# Mutating a minibinder against a Paenibacillus WYL domain-containing protein

The target was a WYL domain-containing protein from Paenibacillus.

Target sequence: MQIQIGQRIEIVYQDRSGKITQRIIDVNGIRNGRIRATCLRNGAPRVFLYNNILAWQPVNKGGAIA

Starting binder sequence: SKEAKELFKKIVIGIRNLLRNPSDEKYKKIIKDLEELFKLLEKLVKDNKKLDKELKRYKKEFDEHKDKGYGKSMLPFARILSFIYDLIKEILQ

Computed backbone of the complex, before any changes:
């Protein structure tokens, strides 16, 4: 089960400071352990480190995984 | 308080390991560690009525989800960790 480009997912993420946040993102690109995404809350682009994602699931598919 | 910080770090590492290579043993370990962390935090916030009330609310959420297994979702536990991170920062700083 893997995150794929074009997915909308909910993630829980730990940033460099150790802070843990939850957000919904649209995955735009995946390269070298980095995920380029758009945060749905504010429309802002962000880069997430794959290894710092603590949990994720698809939005609107209830466990359907690409 | 140092015990709470160390246990929190262990739980985060455990969740990363569970996500990468799932097993019932890893899940049960995480649940046990979270239970211990709640006990430590309850002692630390005992005299702060606002934080005590919030901690009890998250404890109730944890109890509702802990028996469902990792196959359903780890998102509720990860949300609890977000709260716990903020709580530890507040009470240790």
């Amino acid at each position: 089960m893997q995150i794929q480009i074009g997915q909308r997912i909910e993630i829980v993420y730990q940033d460099r400071s150790g802070k843990i946040t939850q957000r919904i993102i649209d995955v735009n690109g995946i390269r070298n352990g980095r995920i380029r995404a758009t945060c749905l809350r504010n429309g802002a682009p962000r880069v997430f480190l794959y290894n710092n994602i603590l949990a994720w699931q698809p939005v609107n598919k209830g466990g359907a995984i690409a | 308080s140092k015990e709470a910080k160390e246990l929190f770090k262990k739980i985060v590492i455990g969740i990363r390991n569970l996500l990468r290579n799932p097993s019932d043993e890893k899940y049960k370990k995480i649940i046990k560690d979270l239970e211990e962390l709640f006990k430590l935090l309850e002692k630390l916030v005992k005299d702060n009525k606002k934080l005590d009330k919030e901690l009890k609310r998250y404890k109730k959420e944890f109890d509702e989800h802990k028996d469902k297994g990792y196959g359903k979702s780890m998102l509720p536990f990860a949300r609890i960790l977000s709260f716990i991170y903020d709580l530890i920062k507040e009470i240790l700083q």

All structures and rankings here came from computational predictions, not from measurements of structure or affinity.

## 1. V12S/A78L

The binder's V12, in helix 1, rested against target L54, and its A78, in helix 4, against target V12. Mutating both gave a poorer predicted binder than the start, which remained the working design. No reliable binding arrangement emerged. Serine may have weakened a nonpolar contact, or leucine may have crowded the interface.

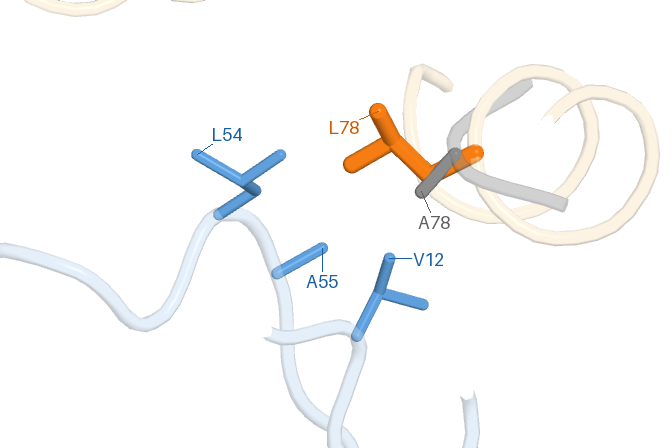
A78L is shown with the old side chain in gray, the new one in orange, and target V12, L54 and A55 in blue. In every panel, a dashed line is a polar contact in that particular model; only those that persist from model to model count as bonds in the text.

## 2. R16K/L19M

In helix 1, R16 hydrogen-bonded to target Q14, N52 and the N51 backbone and lay against L54, while binder L19 grazed target I53 and L54. This variant ranked better and became the working design. K16 kept all but the backbone bond, and M19 settled against L54. Flexible methionine may have fitted this nonpolar surface better, though neither mutation was tested alone.

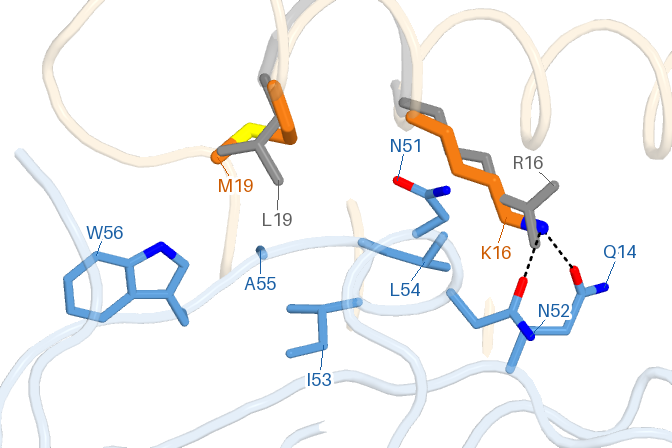
R16K/L19M beside target Q14, N51, N52, I53 and L54.

## 3. K16E

The binder's new K16 hydrogen-bonded to target Q14 and N52 and contacted L54. With glutamate there, the design ranked far worse and could not be placed confidently. Glutamate reverses the charge and cannot donate hydrogen bonds, which probably disrupted the pairing with these amides.

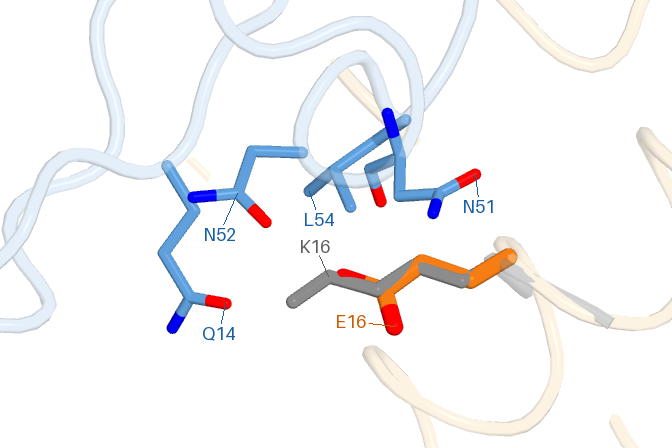
K16E near target Q14, N51, N52 and L54.

## 4. Q93N

Q93, the binder's last residue, had no consistent target contact. Shortening it left the ranking essentially unchanged, and the mutation was not kept. N93 was equally uninvolved, which likely explained the result.

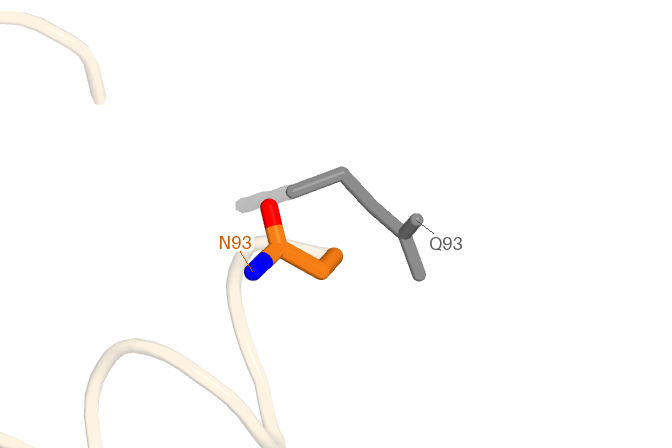
Q93N, with no target residue close enough to draw.

## 5. S73A

S73, in a binder loop, only brushed target Q57. The alanine variant ranked about the same and was set aside. A73 made no lasting contact, suggesting that the serine had contributed little.

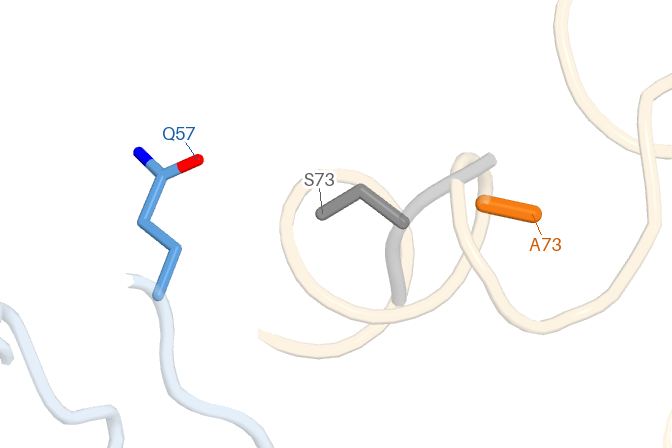
S73A near target Q57.

## 6. V12S/L75V

Binder V12 now lightly touched target Q14, I20 and L54, while L75, in helix 4, lay across target E10, V12, A55 and Q57. The pair of mutations ranked worse, with no dependable model of the complex. Both removed nonpolar surface, so either could have been responsible.

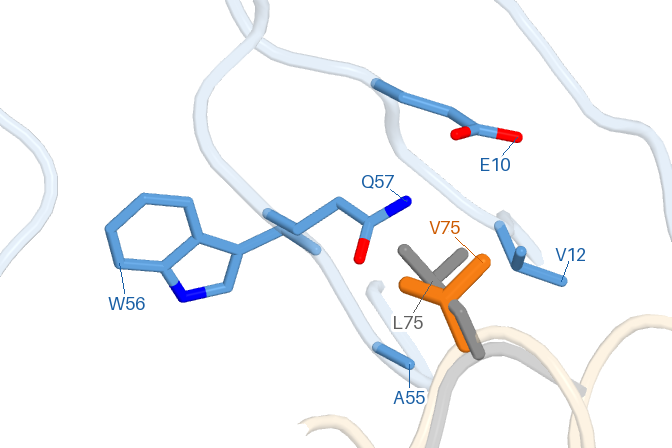
L75V among target E10, V12, A55, W56 and Q57.

## 7. A78M

The methyl group of binder A78 sat against target V12. Methionine made the design a poorer predicted binder and left its placement uncertain. This single mutation suggested that helix 4 lay too close to the target's strands to accommodate a long side chain here.

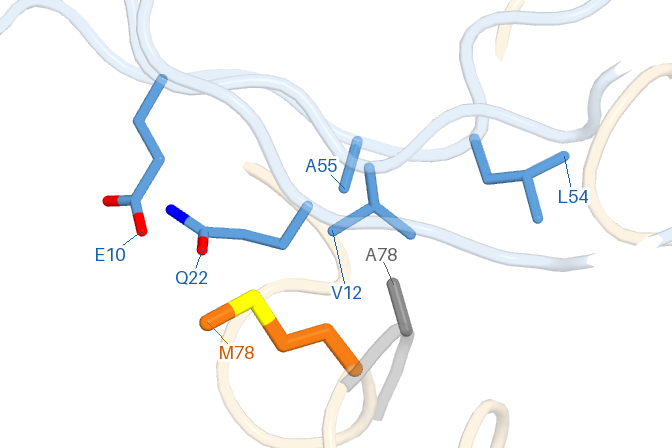
A78M facing target E10, V12, Q22, L54 and A55.

## 8. L75A/R79H

Binder L75 covered target E10, V12, A55 and Q57. One helical turn along, R79 formed a salt bridge with E10 and hydrogen-bonded to target Q22. The variant ranked worse. Only faint contacts survived, from A75 to A55 and from H79 to Q22. Alanine probably lacked the reach of leucine, and histidine, shorter and mostly neutral, is an unlikely substitute for arginine in a salt bridge. The two effects were not separated.

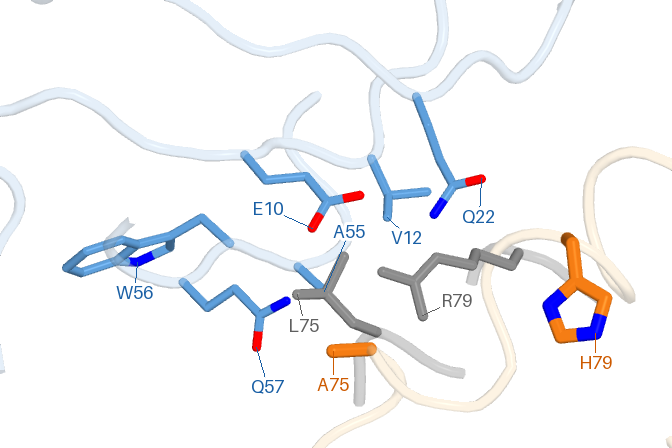
L75A/R79H with target E10, V12, Q22, A55 and Q57.

## 9. A78E

This mutation put a charge where binder A78 met target V12. It ranked far worse, and no convincing complex was predicted. Besides adding bulk, glutamate would likely have had to shed water from its carboxylate to sit against a nonpolar side chain.

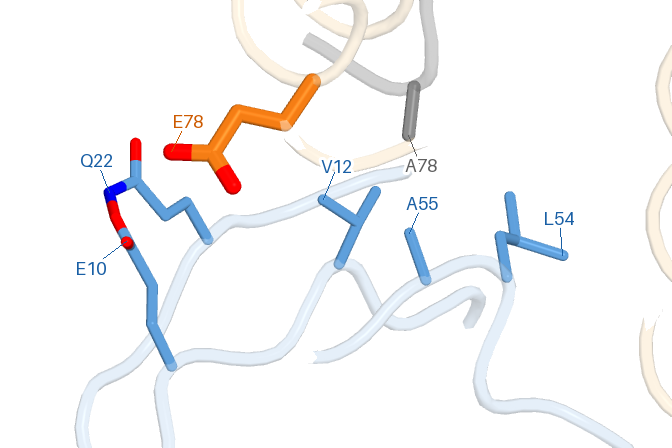
A78E near target E10, V12, Q22, L54 and A55.

## 10. R20H/A78P

R20, in binder helix 1, skimmed target N51, and A78 rested on target V12. The result was a far poorer predicted binder with no trustworthy placement. Proline lacks a backbone amide hydrogen and may have distorted helix 4, although R20H could also have contributed.

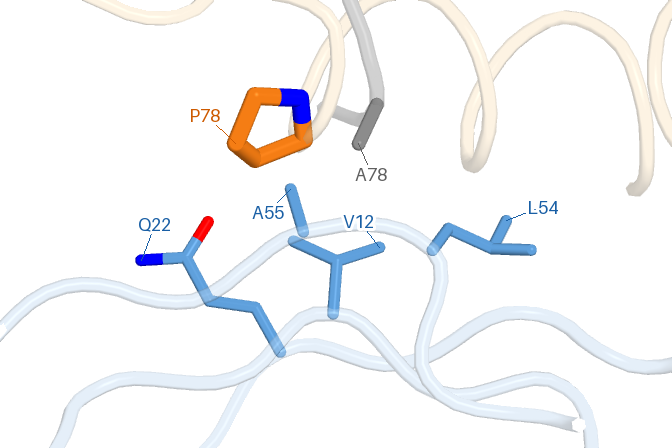
A78P, with the variant laid onto the earlier design's pose, near target V12, Q22, L54 and A55.

## 11. L81M

L81, in binder helix 4, made only glancing contact with target I20. The methionine variant ranked far better and became the working design. M81 lightly touched target I20 and L54, while binder K16 gained packing against Q14, and A78 against L54. The helices may have seated more snugly, but these modest changes did not fully explain so large a gain.

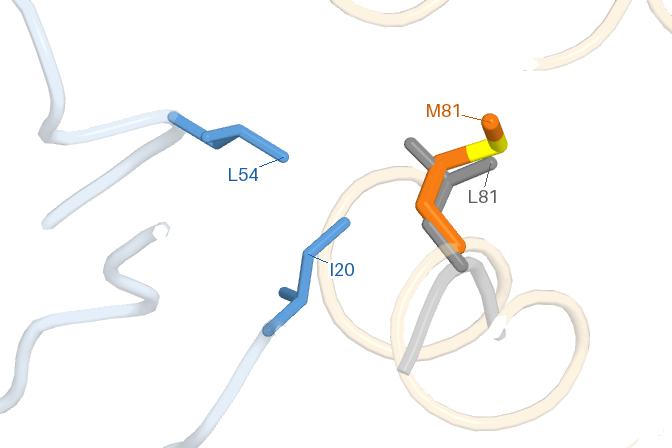
L81M beside target I20 and L54.

## 12. A78M/S82A

Binder A78 now contacted target V12 and L54. S82, a turn further along helix 4, lay against target I20 and hydrogen-bonded to its backbone. Changing both gave a design that ranked far worse and had no reliable placement. Crowding by methionine, as suspected in variant 7, was plausible, but alanine also removed a hydrogen-bonding hydroxyl.

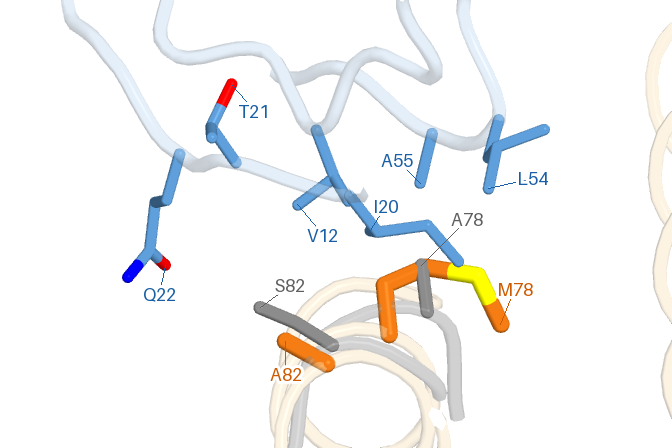
A78M/S82A opposite target V12, I20, T21, Q22 and L54.

## 13. S82A

Here binder S82, the hydrogen-bond partner of target I20, was mutated alone. The ranking hardly moved, and serine was retained. A82 still nestled against I20, and binder L75 gained contact with target E10. The hydrogen bond therefore seemed dispensable, pointing to A78M as the main liability in variant 12.

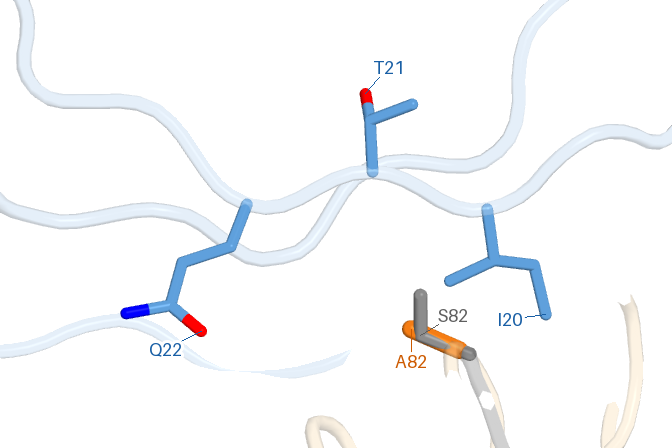
S82A beside target I20, T21 and Q22.

## 14. A78Y

Tyrosine replaced the binder alanine that touched target V12 and L54, and the variant ranked far worse. Y78 reached target V12, I20, T21 and Q22. Binder R20 and Y85 gained hydrogen bonds to target N51 and the S17 backbone, respectively, and L75 met E10. However, binder R79 lost its E10 salt bridge and Q22 contact, and K16 lost its packing against Q14. The ring apparently made new contacts at the expense of more useful ones.

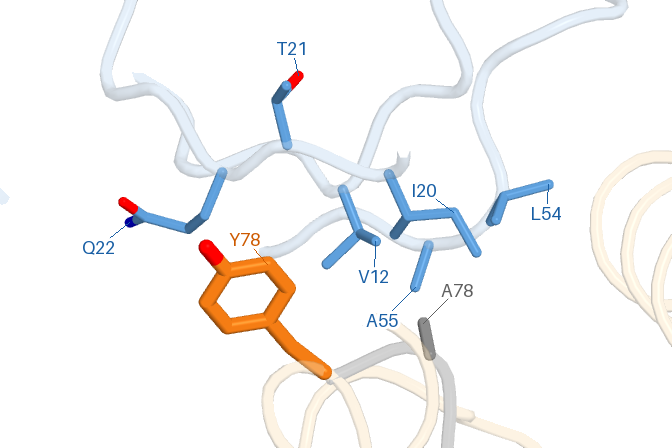
A78Y among target V12, I20, T21, Q22 and L54.

## 15. R79P

Binder R79 paired with target E10 and leaned on Q22. Proline yielded a poorer predicted binder. P79 held no steady contact, binder A78 lost target L54, and S82 lost both its packing and its hydrogen bond with I20. Losses on either side suggested that proline had disturbed the helix as well as removing the charge.

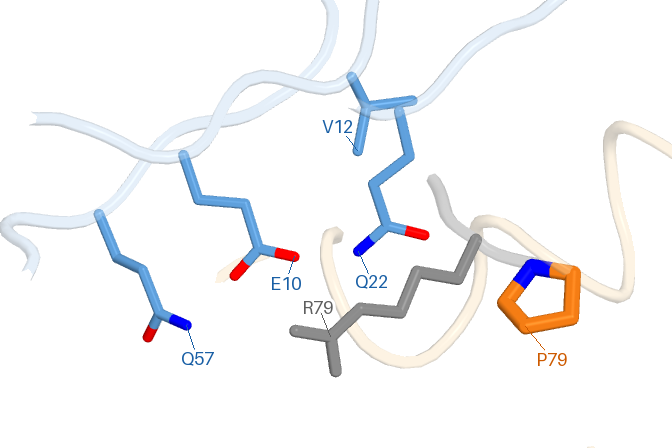
R79P near target E10, V12, Q22 and Q57.

## 16. L75M

In the working design, L75 rested on target A55 and Q57. Methionine ranked better and was carried forward. M75 kept those contacts and added target E10, V12 and W56. Its longer, unbranched side chain probably spanned the strands more fully, consistent with the worse rankings of the double mutants carrying valine or alanine here.

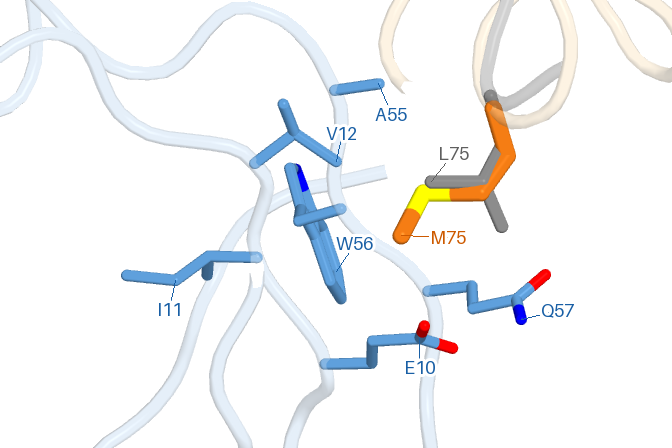
L75M with target E10, V12, A55, W56 and Q57.

## 17. I15F/Y70A

I15, in binder helix 1, lay against target L54, whereas binder loop residue Y70 had no consistent partner on the target. The variant was a better predicted binder, and both mutations were kept. F15 stayed against L54, and A70 remained uninvolved. Binder Y85 gained contact with target I20, while A78 lost L54. The aromatic ring may have improved the fit around L54, but an indirect effect of Y70A could not be excluded.

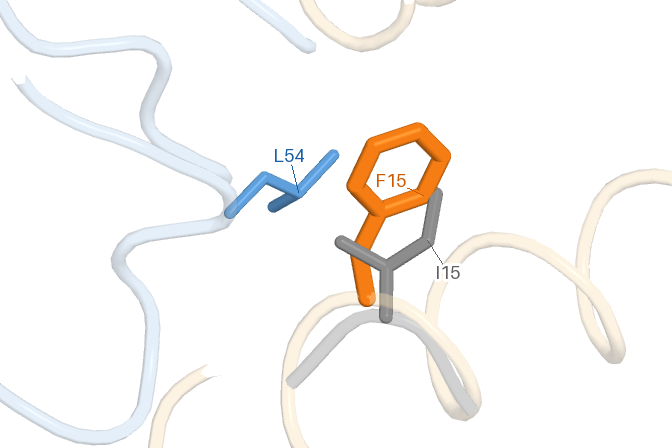
I15F beside target L54.

## The final design and what the predictions favor

The best design overall carried I15F/R16K/L19M/Y70A/L75M/L81M. It ranked far better than the start, with a confidently predicted interface.

Final binder sequence: SKEAKELFKKIVIGFKNLMRNPSDEKYKKIIKDLEELFKLLEKLVKDNKKLDKELKRYKKEFDEHKDKGAGKSMMPFARIMSFIYDLIKEILQ

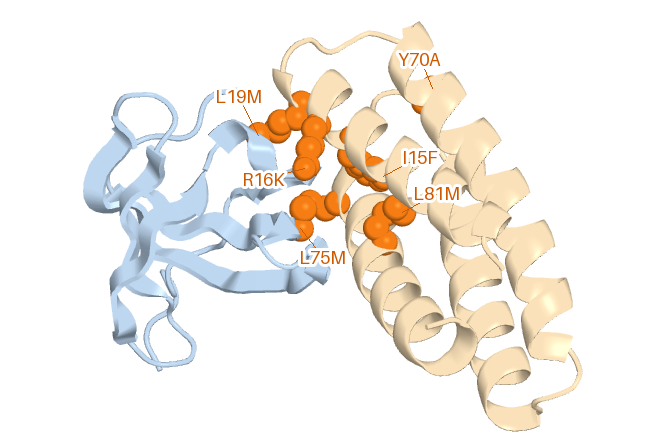
The whole final complex, with the target in pale blue, the binder in pale orange and side chains that differ from the start as orange spheres.

The predictions favor two helices presenting nonpolar side chains to the target's strands. From binder helix 1, F8 meets target I20, F15 meets L54, and M19 reaches Y50, I53 and W56. From helix 4, M75 spans target E10, V12 and A55 through Q57, M81 meets L54, and Y85 covers G18 through I20. Methionine has direct support over leucine at binder positions 75 and 81, whereas F15 and M19 arrived with other mutations.

Among the polar contacts, the models favor a positively charged hydrogen-bond donor at binder position 16 for target Q14 and N52, and arginine at 79 for target E10. Position 82 accepts serine or alanine, and position 78 is best left as alanine against target V12. The predictions argue against bulk or negative charge at 78, glutamate at 16, proline in this stretch of helix 4 and, less certainly, shorter side chains at 75 or serine at binder position 12.